# Side-chain changes in a minibinder against a Mutator family transposase

The target was a Mutator family transposase from Micromonosporaceae.

Target sequence: MDYQVSVTCEQLAELFMRVKGLADAHHGHPTGDHLKAIASEIYELVPSEWWASQPEPIDNRIRG

Starting binder sequence: SLRARLRASRLRKIAELKRIATKFTGVLGKLKRTLAGAERDARNTSSKKPRATDESMARGIRGLIAMIEAIIRNIWASVGELKAAL

Predicted starting complex, target first:
């Protein structure tokens, strides 16, 4: 993946995390539902190969 | 030729960046509509607690809008640089 495109995917991923976080903070609120749908759309805009190349979120590292 | 391959490579990068910018612009539009809804809800709420929640949400969405607007500007700047190199 081109360096410029990779940097843009990184920014998209950060945007996803922030939109998702705001949506989760307002779980149950209609605007929170709209934000959740927008977060899903942003997630789909990032190529799956970029997601696969990223370290897992820290909460995914908690295992028994 | 090498010159023809470099030009073709730059044209492909330009096309890819334009597609990405278009997708971001679509997301921006959705965020702006969601913001307008949150601001309307805040104005129409008579209770202090629900109104404060709507106002906090609107502030969060405005921050997201600023972030994506900066991303879109950077993409178009990169497109301009690549076009100048053709």
């Amino acid at each position: 993946m081109d360096y410029q495109v990779s940097v843009t995917c990184e920014q998209l991923a950060e945007l996803f995390m922030r939109v998702k976080g705001l949506a989760d903070a307002h779980h149950g609120h209609p605007t929170g539902d709209h934000l959740k749908a927008i977060a899903s759309e942003i997630y789909e805009l990032v190529p799956s190969e970029w997601w696969a190349s990223q370290p897992e979120p820290i909460d995914n590292r908690i295992r028994g | 030729s090498l010159r023809a391959r470099l030009r073709a490579s730059r044209l492909r990068k330009i096309a890819e960046l334009k597609r990405i910018a278009t997708k971001f612009t679509g997301v921006l539009g959705k965020l702006k509509r969601t913001l307008a809804g949150a601001e309307r809800d805040a104005r129409n709420t008579s209770s202090k607690k629900p109104r404060a929640t709507d106002e906090s949400m609107a502030r969060g969405i405005r921050g997201l809008i600023a972030m994506i607007e900066a991303i879109i500007r950077n993409i178009w700047a990169s497109v301009g640089e690549l076009k100048a190199a053709l």

All structures and binding effects described here, however plausible, were computed rather than measured.

## V27S

V27, in the binder's first helix, rested against target I42. In the model, changing it to serine appeared to leave the binder worse at binding. Serine formed a hydrogen bond to target E41 but gave up I42, and binder K30 lost contact with target I38. The polar bond probably could not repay the lost nonpolar packing.

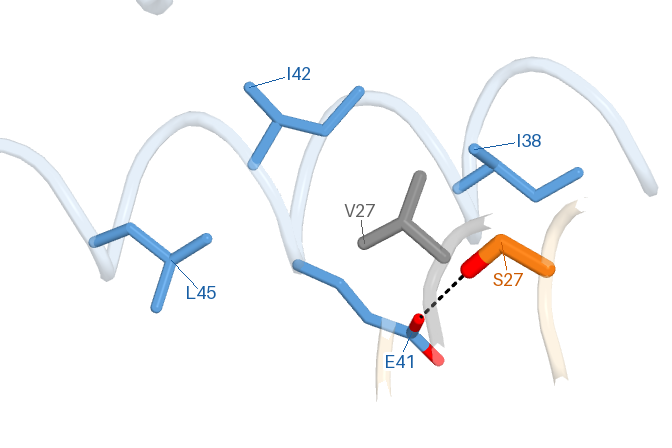
V27S near target I38, E41, I42 and L45, with the old side chain in gray, the new one in orange and target residues in blue. Only one of the repeated predictions is pictured each time, with dashes for its possible hydrogen bonds; a bond that most other predictions lack is treated as absent in the text.

## K23W and G60V

Binder K23 lay against target L45, while G60, in the binder's second helix, grazed target L22. The mutant with K23W and G60V was predicted to bind far less avidly than its parent, the best design so far. It could not be placed reliably on the target, so no contacts explained the loss, and neither change could be singled out.

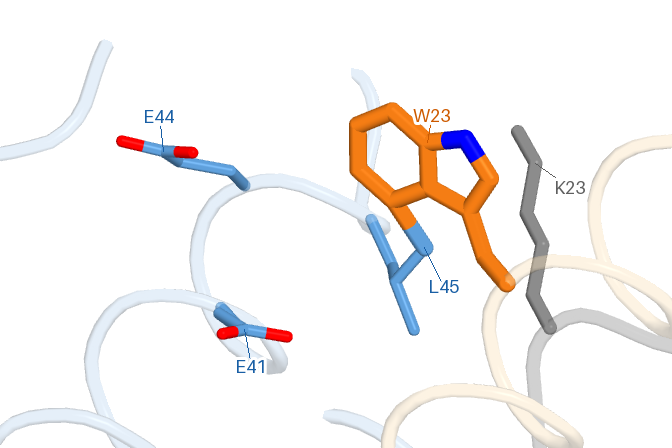
K23W with target E41, E44 and L45.

## K13S

Binder K13, in the first helix, made a salt bridge with target D2, a loop residue. Carrying K13S, the binder was predicted to be far stronger than the parent, and it became the new parent. Serine hydrogen-bonded to D2, while binder L17 gained target V5 and T8, and binder V27 gained target E41. The shorter side chain may have let the helix settle closer.

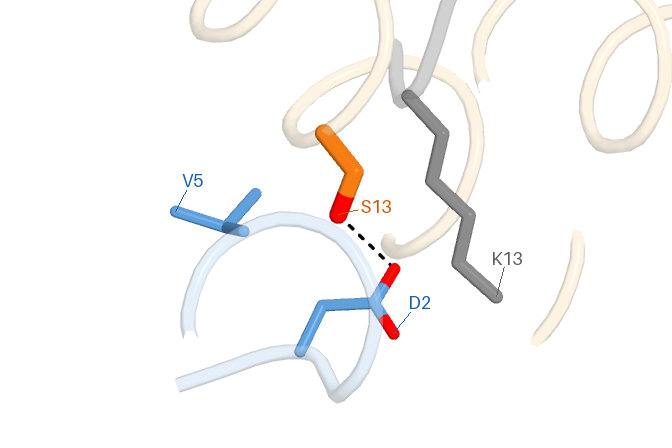
K13S with target D2 and V5.

## V27I

Binder V27 now touched target E41 and I42. In the model, V27I left binding no better or worse. Isoleucine kept only E41, and a hydrogen bond appeared between binder E81 and target Q4. Considered alongside serine, this suggested that nonpolar character mattered more here than the particular contact with I42.

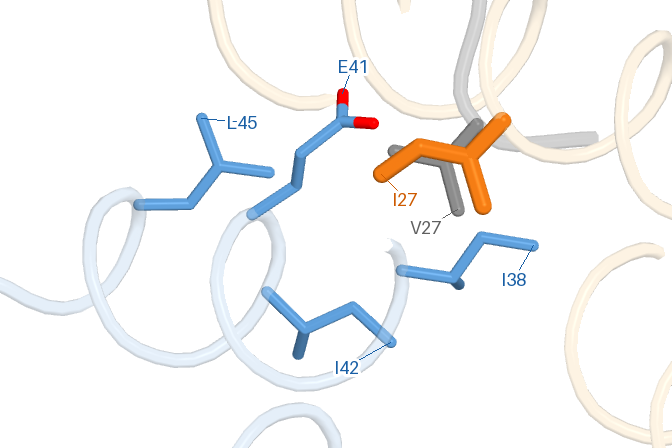
V27I among target I38, E41, I42 and L45.

## R19F

Binder R19, in the first helix, only brushed target L45. The R19F mutant was expected to bind about as avidly as the parent. The ring engaged L45 just as lightly, although binder E81 again bonded to target Q4. The position was probably too peripheral to matter much.

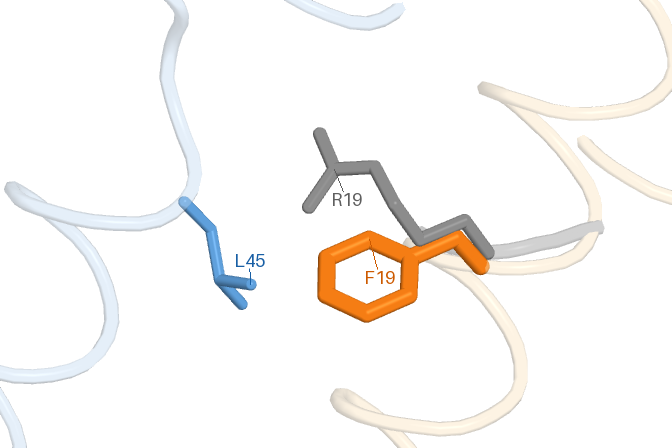
R19F beside target L45.

## R19H and G60A

Binder R19 and G60 made glancing contact with target L45 and L22, respectively. With R19H and G60A, predicted binding was little different from the parent's. Histidine found no lasting partner, whereas the alanine methyl group reached L22. Either both effects were small or they offset each other.

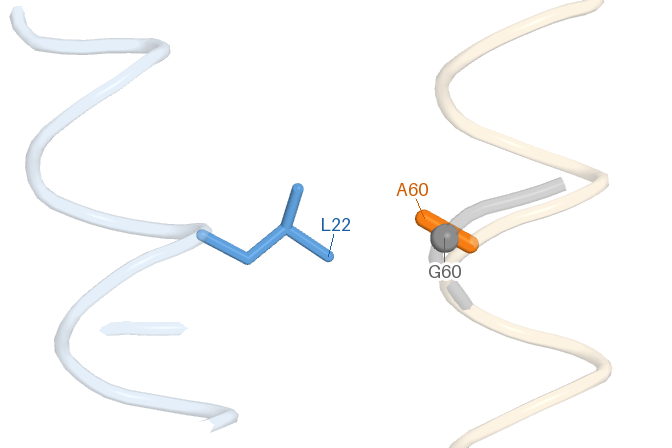
G60A beside target L22.

## L17P

Binder L17, in the first helix, nestled against target Q4, V5 and T8. In the model, L17P left the binder far worse at binding. Proline merely skimmed target S6, and binder S13, I20 and V27 lost packing against target D2, T8 and E41, respectively. Proline lacks the amide hydrogen that helices rely on, so it probably distorted this segment as well as removing a nonpolar anchor.

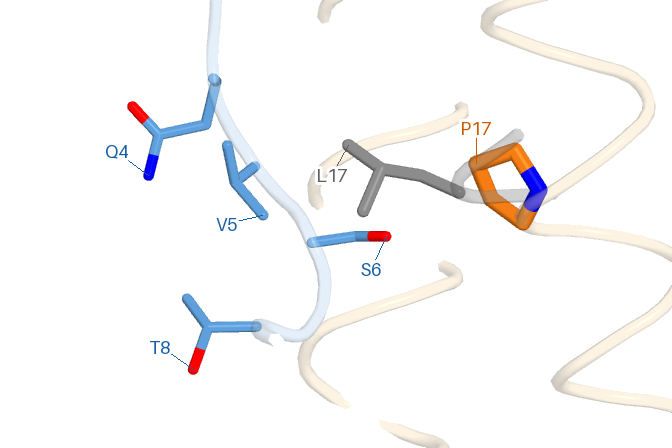
L17P with target Q4, V5, S6 and T8.

## S13N

Binder S13 was hydrogen-bonded to target D2. The S13N mutant was expected to bind less avidly than the parent. Asparagine kept the bond and even added target V5, so the contacts alone did not explain the decline. Its greater size may have hindered close approach.

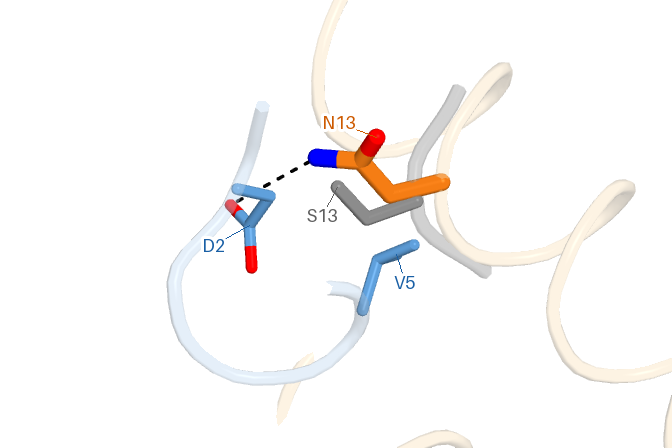
S13N with target D2 and V5.

## L64N

Binder L64, in the second helix, leaned on target R18 and V19. Carrying L64N, the binder was computed to be about as strong as the parent. Asparagine retained only V19, but binder T34 and I61 both gained target L35, which may have compensated.

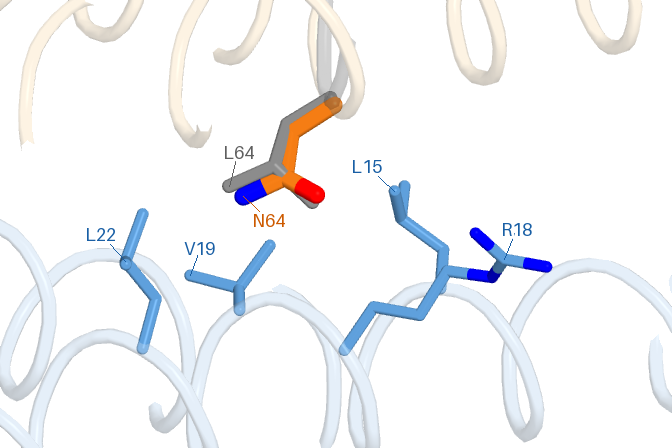
L64N facing target L15, R18, V19 and L22.

## F24W and M67V

Binder F24 sat among target L12, L15, I42 and L45, and binder M67 lay along target E14, L15 and R18. Together, F24W and M67V appeared in the model to make binding far worse. Tryptophan retained only L12 and L15, and valine scarcely reached R18. An oversized ring, a shortened side chain or both could have spoiled the fit.

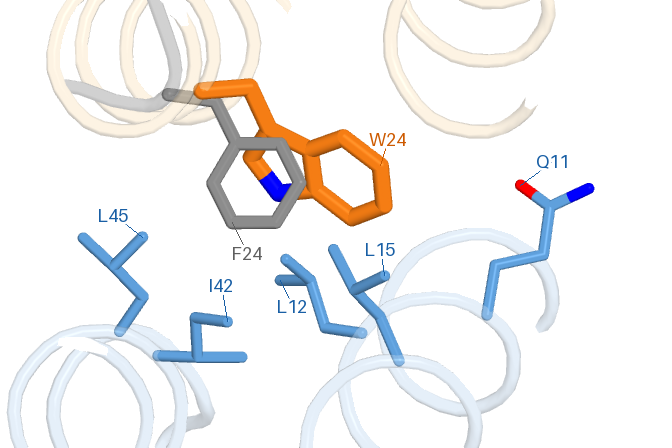
F24W among target Q11, L12, L15, I42 and L45.

## T53Y

Binder T53, in the second helix, hardly reached target H26. With T53Y, the binder was predicted to bind about as avidly as the parent. Tyrosine lay against H26 and hydrogen-bonded to it, but perhaps gained little over the bonds both groups could make with water.

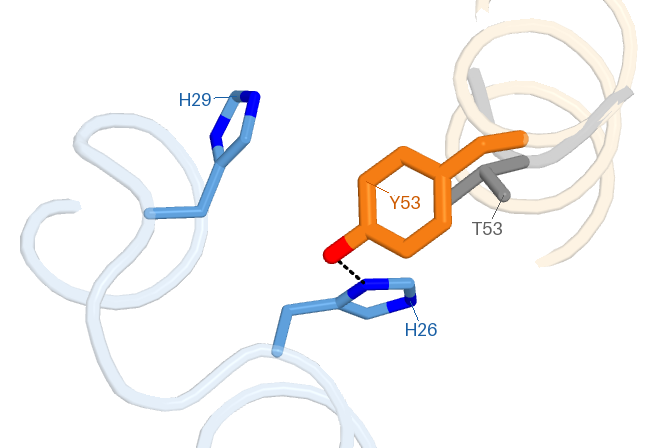
T53Y near target H26 and H29.

## S9T and L17N

Binder S9 grazed target D2, while binder L17 covered target Q4, V5 and T8. Carrying S9T and L17N, the mutant was predicted to be a weaker binder than the parent. Threonine stayed marginal, while asparagine kept V5 and hydrogen-bonded to the target backbone at Q4 and S6. New contacts formed with target Y3, but binder I20 lost target T8 and binder F24 lost target I42. Trading nonpolar packing for polar bonds may have been costly, although neither change was tested alone.

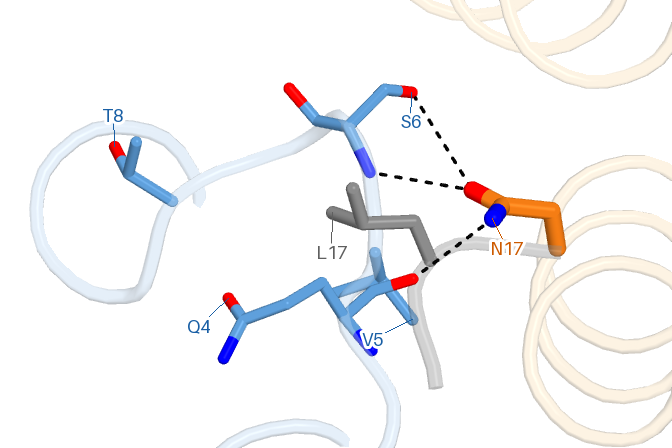
L17N with target Q4, V5, S6 and T8.

## S13A

Binder S13 both touched and hydrogen-bonded to target D2. In the model, S13A appeared neither to help nor to harm binding. Alanine touched D2 without the bond, while binder I61 gained target L35 and binder E81 bonded to target Q4. Small size seemed to count for more than the hydroxyl group.

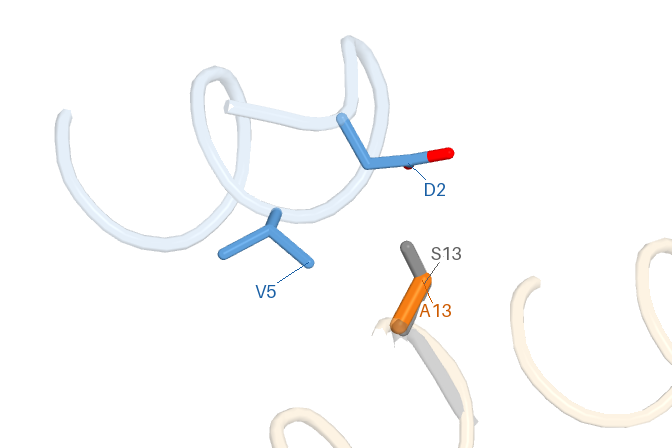
S13A with target D2 and V5.

## S13R

Arginine next replaced binder S13, the partner of target D2. This mutant was expected to bind far less avidly than the parent. Despite its complementary charge, arginine only brushed target D2 and V5, and binder L17, V27 and L82 lost target T8, E41 and Q4, respectively. Like lysine, it probably held the surfaces apart.

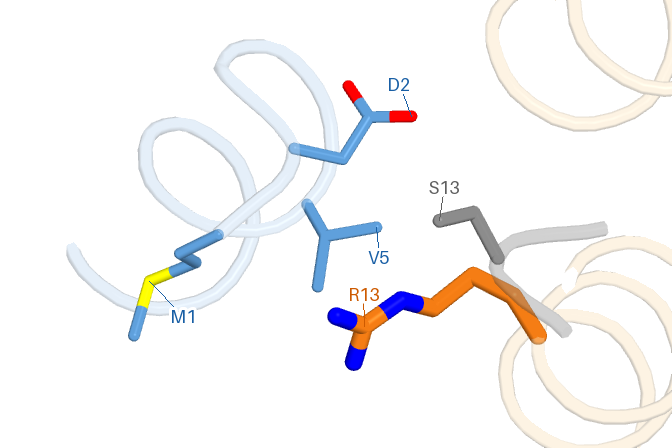
S13R with target M1, D2 and V5.

## D41N

Binder D41, in the first helix, lay just within reach of target H29. Carrying D41N, the binder was essentially unchanged in predicted strength. Asparagine made only faint contact with the target loop at H29 and T31, suggesting that the negative charge had contributed little.

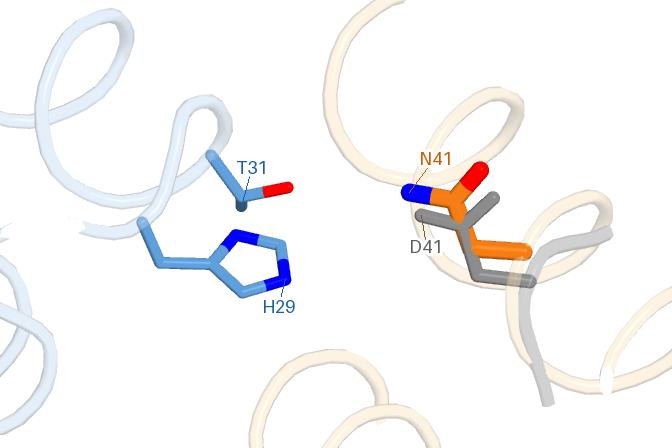
D41N near target H29 and T31.

## L64F

In the parent, binder L64 still met target R18 and V19. In the model, L64F left the binder better at binding, and it joined K13S in the new parent. Phenylalanine spanned target L15, R18, V19 and L22. Contacts elsewhere shifted both ways: binder R19 bonded to the backbone of target L45, for example, while binder M67 lost target E14. The broad ring probably covered this largely nonpolar helical face more fully than leucine or asparagine could.

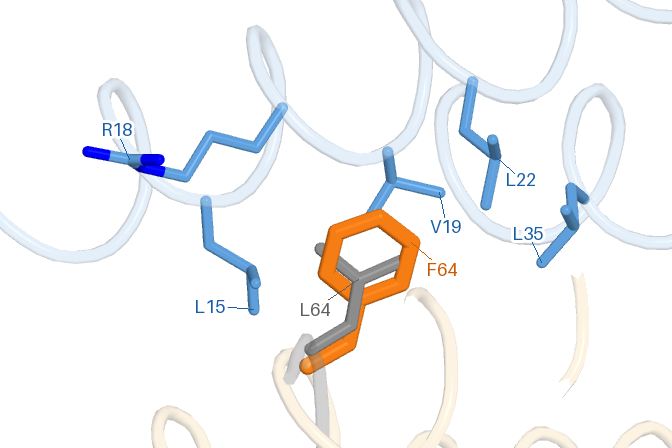
L64F facing target L15, R18, V19, L22 and L35.

## G60E

Binder G60 offered almost no surface to target L22. The G60E mutant was expected to bind about as avidly as the parent and was not retained. Glutamate rested against L22, perhaps through its methylene groups, but the added contact apparently brought little net benefit.

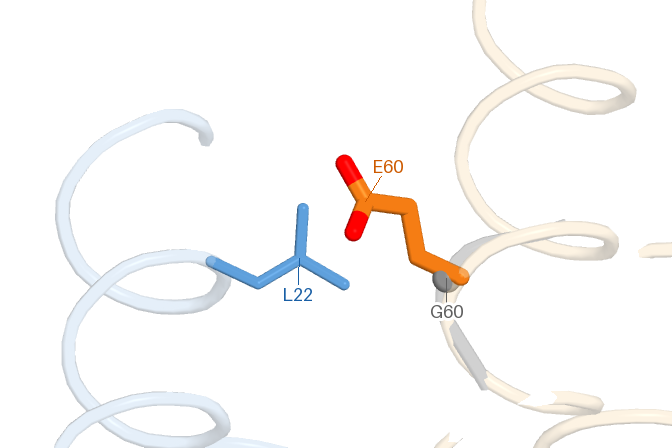
G60E beside target L22.

## G60E and I68A

Binder G60 skimmed target L22, and binder I68 pressed against target L15. Carrying both G60E and I68A, the binder was predicted to be stronger than the parent, and both changes were kept. Glutamate again met L22, while alanine nearly withdrew from L15. Binder T34, M67 and I71 gained target L35, E14 and L12, respectively. Because G60E alone had been neutral, the gain pointed to I68A, by itself or in concert with the glutamate. Less bulk one turn from binder F64 may have let the helices seat better.

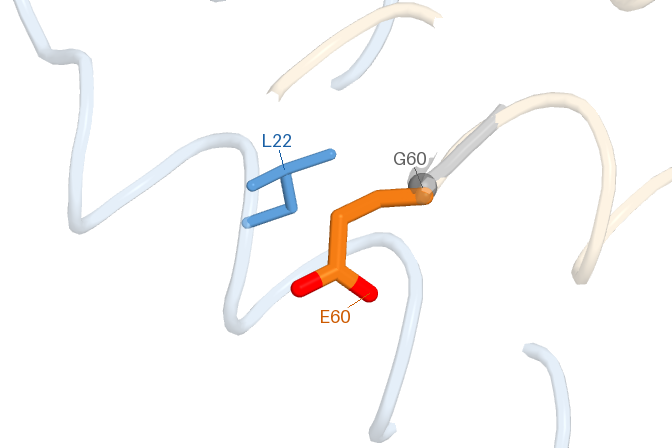
G60E beside target L22 in the double mutant.

## P50D and F64H

Binder P50 had no consistent target partner, whereas binder F64 covered target L15, R18, V19 and L22. In the model, P50D with F64H left binding about where it had been. Aspartate found no partner either, histidine preserved the ring's contacts, and binder D54 lost its hydrogen bond to target H29. A flat ring may have mattered more than strong hydrophobicity, though the pairing left this uncertain.

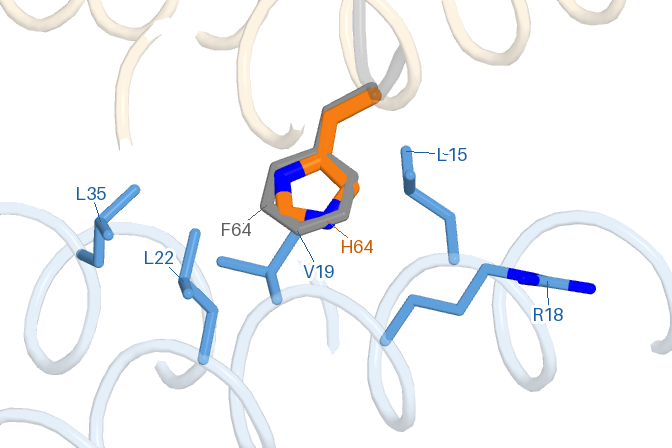
F64H facing target L15, R18, V19, L22 and L35.

## The design with K13S, G60E, L64F and I68A

The best design overall carried K13S, G60E, L64F and I68A. It was predicted to bind far better than the starting binder, and its interface was modelled with confidence.

Final binder sequence: SLRARLRASRLRSIAELKRIATKFTGVLGKLKRTLAGAERDARNTSSKKPRATDESMAREIRGFIAMAEAIIRNIWASVGELKAAL

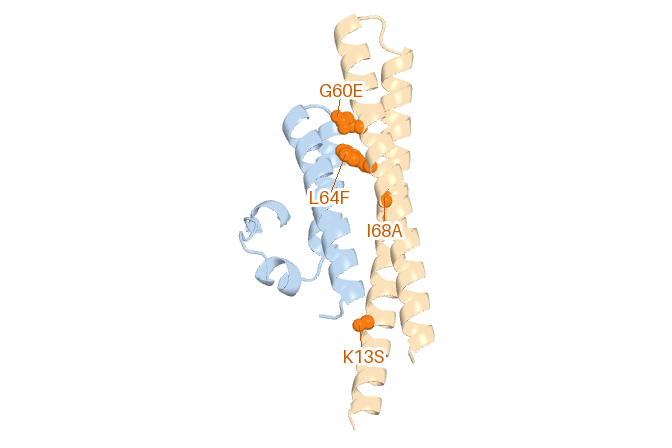
The whole final complex, with the target in pale blue, the binder in pale orange and the side chains that differ from the start as orange spheres.

The predictions favored a largely nonpolar face spread over both binder helices. On the first, L17 and I20 met target T8, F24 lay among target L12, L15 and L45, and V27 and L31 covered target I42 and I38. On the second, F64, M67 and I71 followed the target helix from Q11 to L22. Polar links from binder K30 to target E41 and from binder D54 to target H29 accompanied this packing, though neither was tested directly.

Within the binder, the predictions favored serine or alanine at 13, leucine at 17, valine or isoleucine at 27, an aromatic ring at 64 and, alongside E60 and F64, alanine at 68. Changes at 19, 41 and 53 offered little. They disfavored larger side chains at 13, even those opposite in charge to target D2, as well as proline at 17, serine at 27 and the pairs K23W with G60V, F24W with M67V, and S9T with L17N. On this target, close fit generally did more for predicted binding than an added hydrogen bond or salt bridge.